User: The target is a bacterial antibiotic biosynthesis monooxygenase: MTVITAVLEAHPGREAELETELRKLVAQVAQEPGALEYTLHRAPDHASRFYFYERYRDQAAVDAHWATPYFKHFLDCVPELCATPPVVKFYESLSAIHEHRRA

The starting minibinder is: GKNIVVLDIPKEFAESLLRIYSNGKSKRKDKFLLQMILAMYKIRIEEKLRELLGDDAEYEVEFELVELSPKDEKGNYRLKLRPVRIIRRR

Folding the sequences together gives this model.
Amino acid sequence: MTVITAVLEAHPGREAELETELRKLVAQVAQEPGALEYTLHRAPDHASRFYFYERYRDQAAVDAHWATPYFKHFLDCVPELCATPPVVKFYESLSAIHEHRRA
Amino acid sequence: GKNIVVLDIPKEFAESLLRIYSNGKSKRKDKFLLQMILAMYKIRIEEKLRELLGDDAEYEVEFELVELSPKDEKGNYRLKLRPVRIIRRR
Repeated sequence: MTVITAVLEAHPGREAELETELRKLVAQVAQEPGALEYTLHRAPDHASRFYFYERYRDQAAVDAHWATPYFKHFLDCVPELCATPPVVKFYESLSAIHEHRRA
Repeated sequence: GKNIVVLDIPKEFAESLLRIYSNGKSKRKDKFLLQMILAMYKIRIEEKLRELLGDDAEYEVEFELVELSPKDEKGNYRLKLRPVRIIRRR
């Protein structure tokens, strides 16, 4: 299981346009069987800052996500919409509350 | 060059980078896209750096694109990267 986080910073004045593209991306990722979570957030104190928490079954699922035509489209938009390159980090899950809620 | 990192990437990513490699002029957009691809492949890049350098360390690395060429008939491309600055973080 692979966890990815991404922080995106919109160009000033392009925040709504970036959000529109990010919401479209979320809707498309919903069809990927290997994408277990793909949650879009906005910083409440920074209108330009967006945050993804992503969880995939394995690396093959991540590679499948990256190979989609809609992800390619999103990457082509990023330099115009984002002020800086997205910050991407990788994690392994160690523990979660659902593990403790099963008697 | 020394210490060249080689990756296999989908042709869809390669199409975004071909302008950088084949033309001496690169735009901010092209460099931005290279940085994004490096971030996406960070884990694989670090594994290859550890193999090349012969240690088990974490690295912070700046790269330049050296080569982008077709790898196979399925449309994958070979991306060659030269580290221009390496900092061990362990």

Where do they meet?

Model: The target offers a largely hydrophobic surface, running from helical residues W66, F71, L75, V78 and P79 across loop residues P85 and P86 to strand residues V88 and F90. Its charged residues here include D63, K72 and D76. The binder lays its second helix along this surface, with support from its first. Structures and binding changes alike come from a model's assessment of each variant's interface, not from measurement.

User: What does M40I do in the binder's second helix?

Model: It gives a predicted loss. Binder M40 rests against target W66 and F71, whereas the isoleucine variant cannot be placed reliably. Flexible methionine probably fits these rings better than a shorter, beta-branched side chain does.

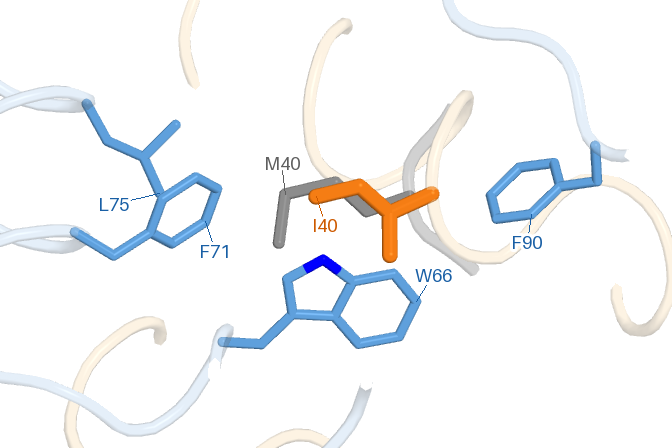
Binder mutation M40I, with the old side chain in gray, the new one in orange and target W66, F71, L75 and F90 in blue. Dashes in these pictures mark polar contacts in a single prediction; the description keeps to bonds found in a majority of the models.

User: And V61A, in its second strand?

Model: It is predicted to be tolerated. Neither valine nor alanine keeps a consistent contact with the target, which may be why trimming the side chain matters little. Only gains are carried forward, so the starting design remains the incumbent, the best so far.

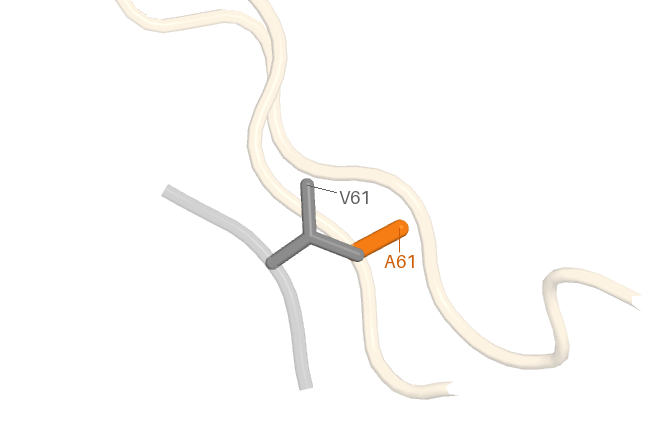
Binder mutation V61A, with no target residue near enough to draw.

User: What about Y41I, in the second helix?

Model: This is predicted to destabilize the complex. Binder Y41 lies against target W66, and with isoleucine the docking becomes uncertain. A compact aliphatic group may be a poor substitute for a broad ring beside tryptophan.

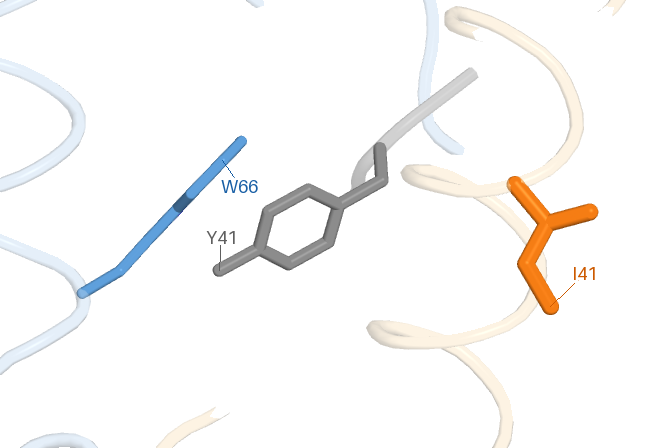
Binder mutation Y41I, overlaid on the earlier design's pose, beside target W66.

User: How does R28K fare in that helix?

Model: Predicted binding is about unchanged. Binder R28 hydrogen bonds to the backbone of target P79 and A83, while lysine finds no lasting partner. Those bonds therefore seem dispensable.

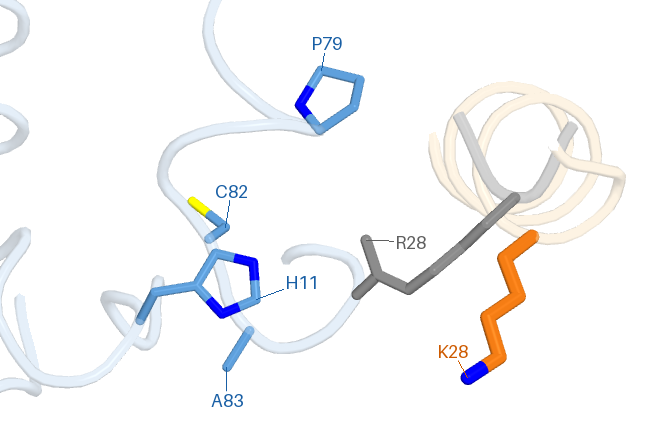
Binder mutation R28K, with target H11, P79, C82 and A83.

User: What happens with E12D, in the first helix?

Model: The prediction is neutral. Both glutamate and aspartate sit against target K72, so keeping the charge while shortening the side chain appears to preserve the interaction.

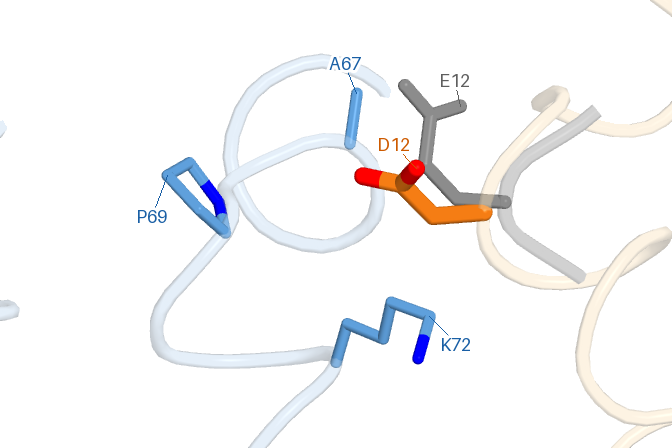
Binder mutation E12D, with target A67, P69 and K72.

User: And L33V, in the second helix?

Model: The variant is predicted to bind more weakly. Binder L33 touches target P79, but with valine no dependable arrangement emerges. Valine's shorter reach and lower helix propensity could both contribute.

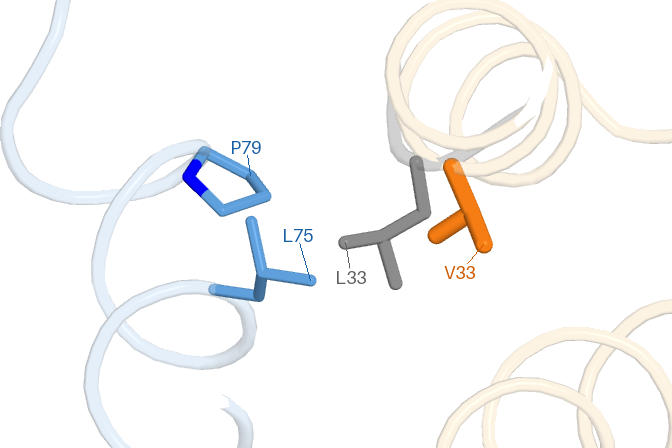
Binder mutation L33V, superimposed on the earlier design's pose, with target L75 and P79.

User: What does E15D do in the first helix?

Model: It is predicted to be tolerated, without a gain. Either acid only grazes target K72, so there is probably little interaction to alter.

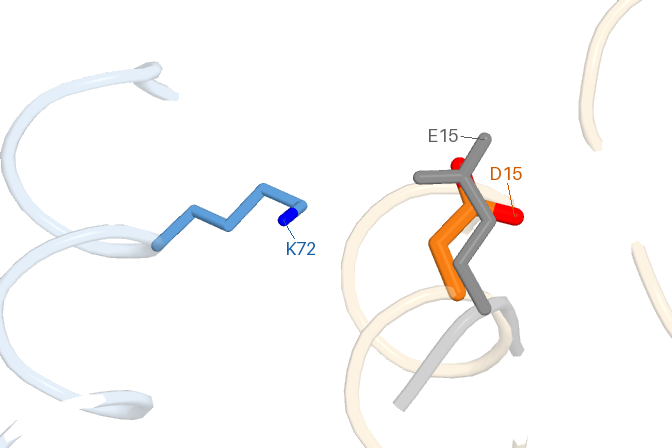
Binder mutation E15D beside target K72.

User: How about K42F, in the second helix?

Model: That mutation is predicted to be damaging. Binder K42 just brushes target F90. Phenylalanine could in principle pair with that ring, yet the variant's placement is uncertain, and the faint original contact does not explain the loss.

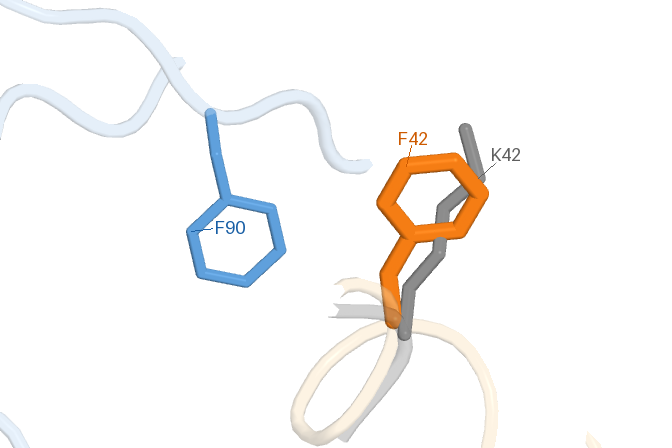
Binder mutation K42F beside target F90.

User: And P83I, in the binder's third strand?

Model: The result is a predicted loss. Binder P83 has no persistent contact with the target, yet replacing it leaves the docking in doubt. Proline may help shape the binder's own fold, though the contacts cannot establish that.

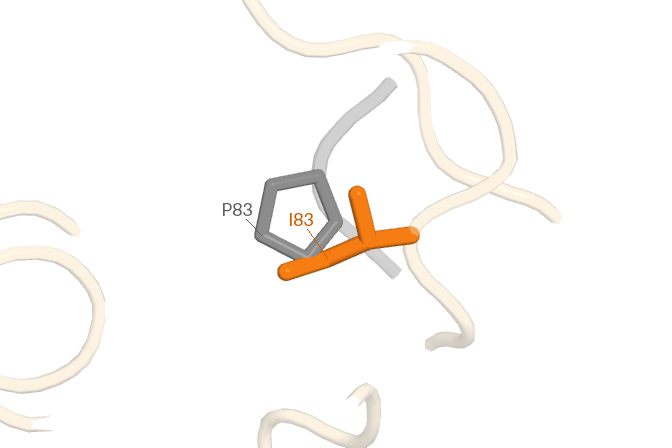
Binder mutation P83I, with no target residue within drawing range.

User: What comes of F13V, in the first helix?

Model: A predicted gain makes this the new incumbent. Valine keeps phenylalanine's contacts with target W66 and L75, while binder E12 now reaches target A67 and binder S16 meets target L75. The smaller side chain plausibly lets the first helix settle closer.

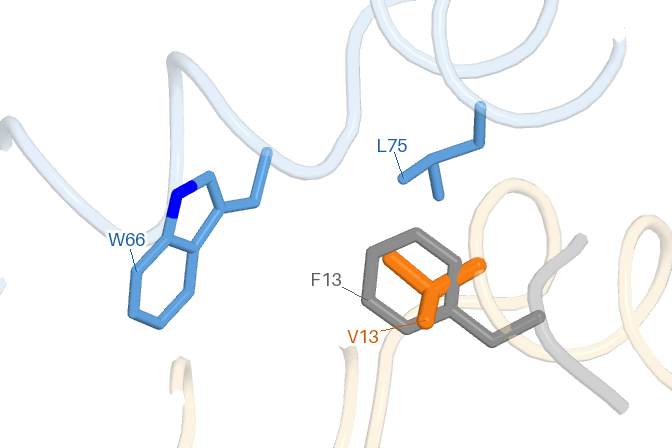
Binder mutation F13V, with target W66 and L75.

User: On that background, what does L33M do in the second helix?

Model: It brings a large predicted loss. In the incumbent, binder L33 leans on target L75, and with methionine the complex has no convincing arrangement. Since valine also fares worse, this position seems to need leucine's particular shape as well as its hydrophobicity.

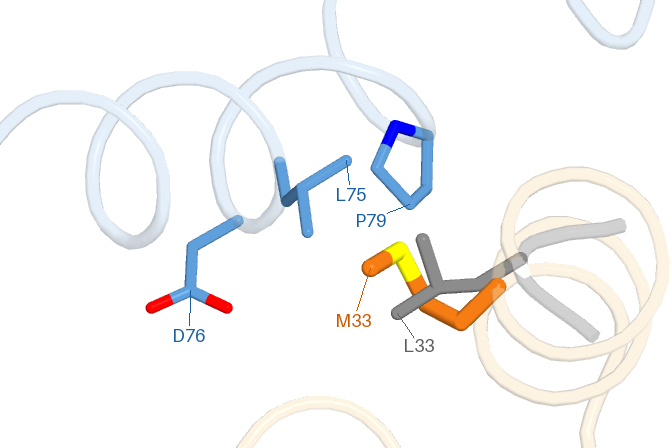
Binder mutation L33M, with target L75, D76 and P79.

User: And A39W, farther along that helix?

Model: It is predicted to destabilize the complex severely. Binder A39 fits against target V88, and the tryptophan variant cannot be positioned with confidence. A space that suits a methyl group probably cannot hold an indole.

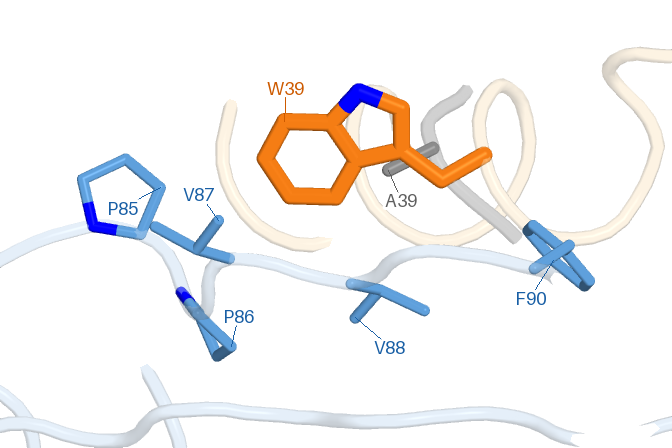
Binder mutation A39W, with target P85, P86, V87, V88 and F90.

User: How does the Y41R trial turn out?

Model: This variant is predicted to bind much more weakly. Binder Y41 still adjoins target W66 in the incumbent, while arginine leaves the binding mode unresolved. Arginine can stack on tryptophan, but the losses with both it and isoleucine suggest a preference for tyrosine's ring.

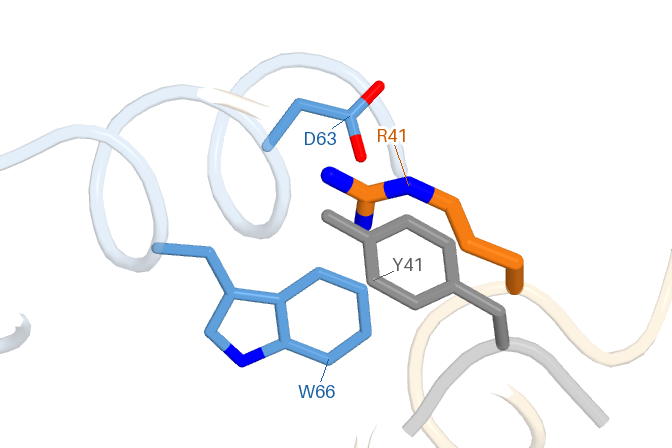
Binder mutation Y41R, laid over the earlier design's pose, beside target W66.

User: What about F32L, in the second helix?

Model: It is predicted to be advantageous and joins F13V in the incumbent. Binder F32 contacts target P79, A83, T84 and P85. Leucine keeps T84 and P85, gives up the others and adds target V78, while binder L33 picks up target P79. Less bulk may let the helix seat better beside the target's loop.

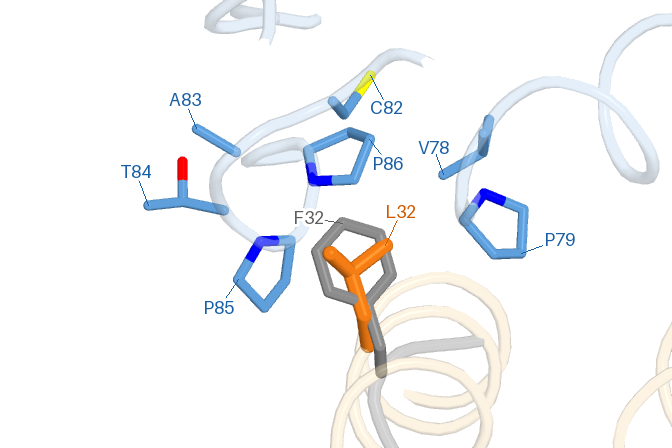
Binder mutation F32L, with target V78, P79, C82, A83, T84, P85 and P86.

User: And Q35R, one turn along?

Model: There is no appreciable predicted change, so the incumbent keeps glutamine. Both side chains lie against target P85, which offers no charged partner for arginine.

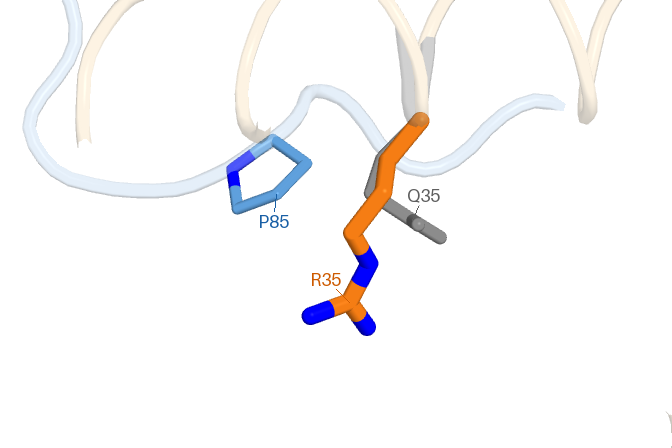
Binder mutation Q35R beside target P85.

User: What does the neighboring mutation M36F do?

Model: It is predicted to stabilize the complex and is carried forward. Phenylalanine retains methionine's contacts with target F74, L75, V78 and P86 and extends to V88. Binder S16 loses a hydrogen bond to the backbone of target K72, but filling this hydrophobic patch more fully apparently outweighs that.

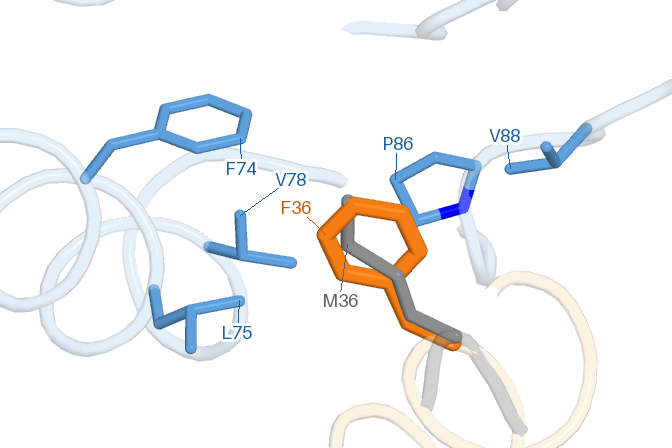
Binder mutation M36F, with target F74, L75, V78, P86 and V88.

User: How does D30T fare, earlier in the same helix?

Model: The variant is predicted to bind more tightly and becomes the incumbent. Neither aspartate nor threonine consistently touches the target, so the contacts leave this gain unexplained. An indirect effect of removing the charge is possible.

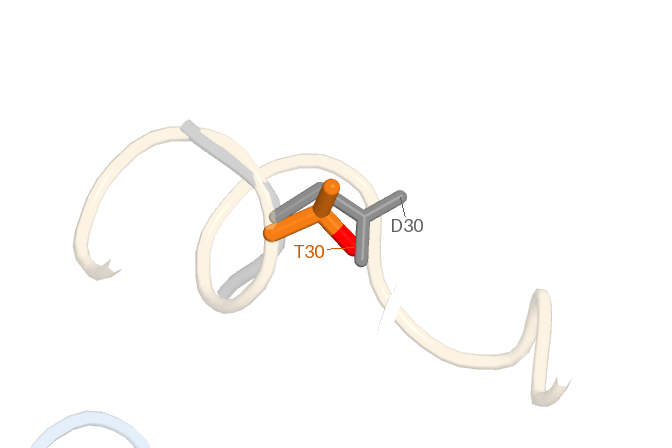
Binder mutation D30T, with no target residue close enough to show.

User: Which design is best overall?

Model: The one carrying F13V, D30T, F32L and M36F, with a large predicted gain over the start and a confidently modelled interface: GKNIVVLDIPKEVAESLLRIYSNGKSKRKTKLLLQFILAMYKIRIEEKLRELLGDDAEYEVEFELVELSPKDEKGNYRLKLRPVRIIRRR

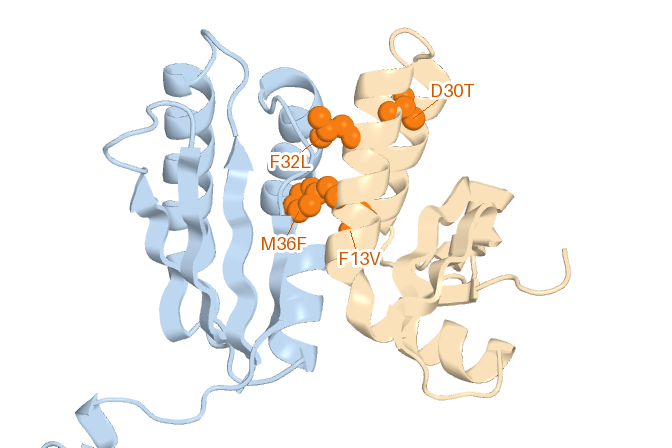
The whole final complex, with the target in pale blue, the binder in pale orange and side chains that differ from the start as orange spheres.

User: What does this target want from a binder?

Model: The predictions favor a hydrophobic face on the second helix, sized position by position. Binder F36 spans the patch from target L75 to V88, with leucines at 32 and 33 against target V78 and P79. Flexible M40 and aromatic Y41 on the binder meet target W66, small A39 faces target V88, and the first helix does better with valine than phenylalanine at 13.

Around this core, binder I43 touches target F90, and binder R19, K29 and R44 form salt bridges with target D76, E80 and D63 respectively, though no trial tests these. Polar swaps at binder positions 12, 15, 28 and 35 make little difference, while threonine is favored over aspartate at 30.

The predictions argue against great bulk at binder position 39, valine or methionine at 33, isoleucine at 40, isoleucine or arginine at 41, and phenylalanine at 42. They also favor keeping binder P83, even though it makes no regular contact with the target.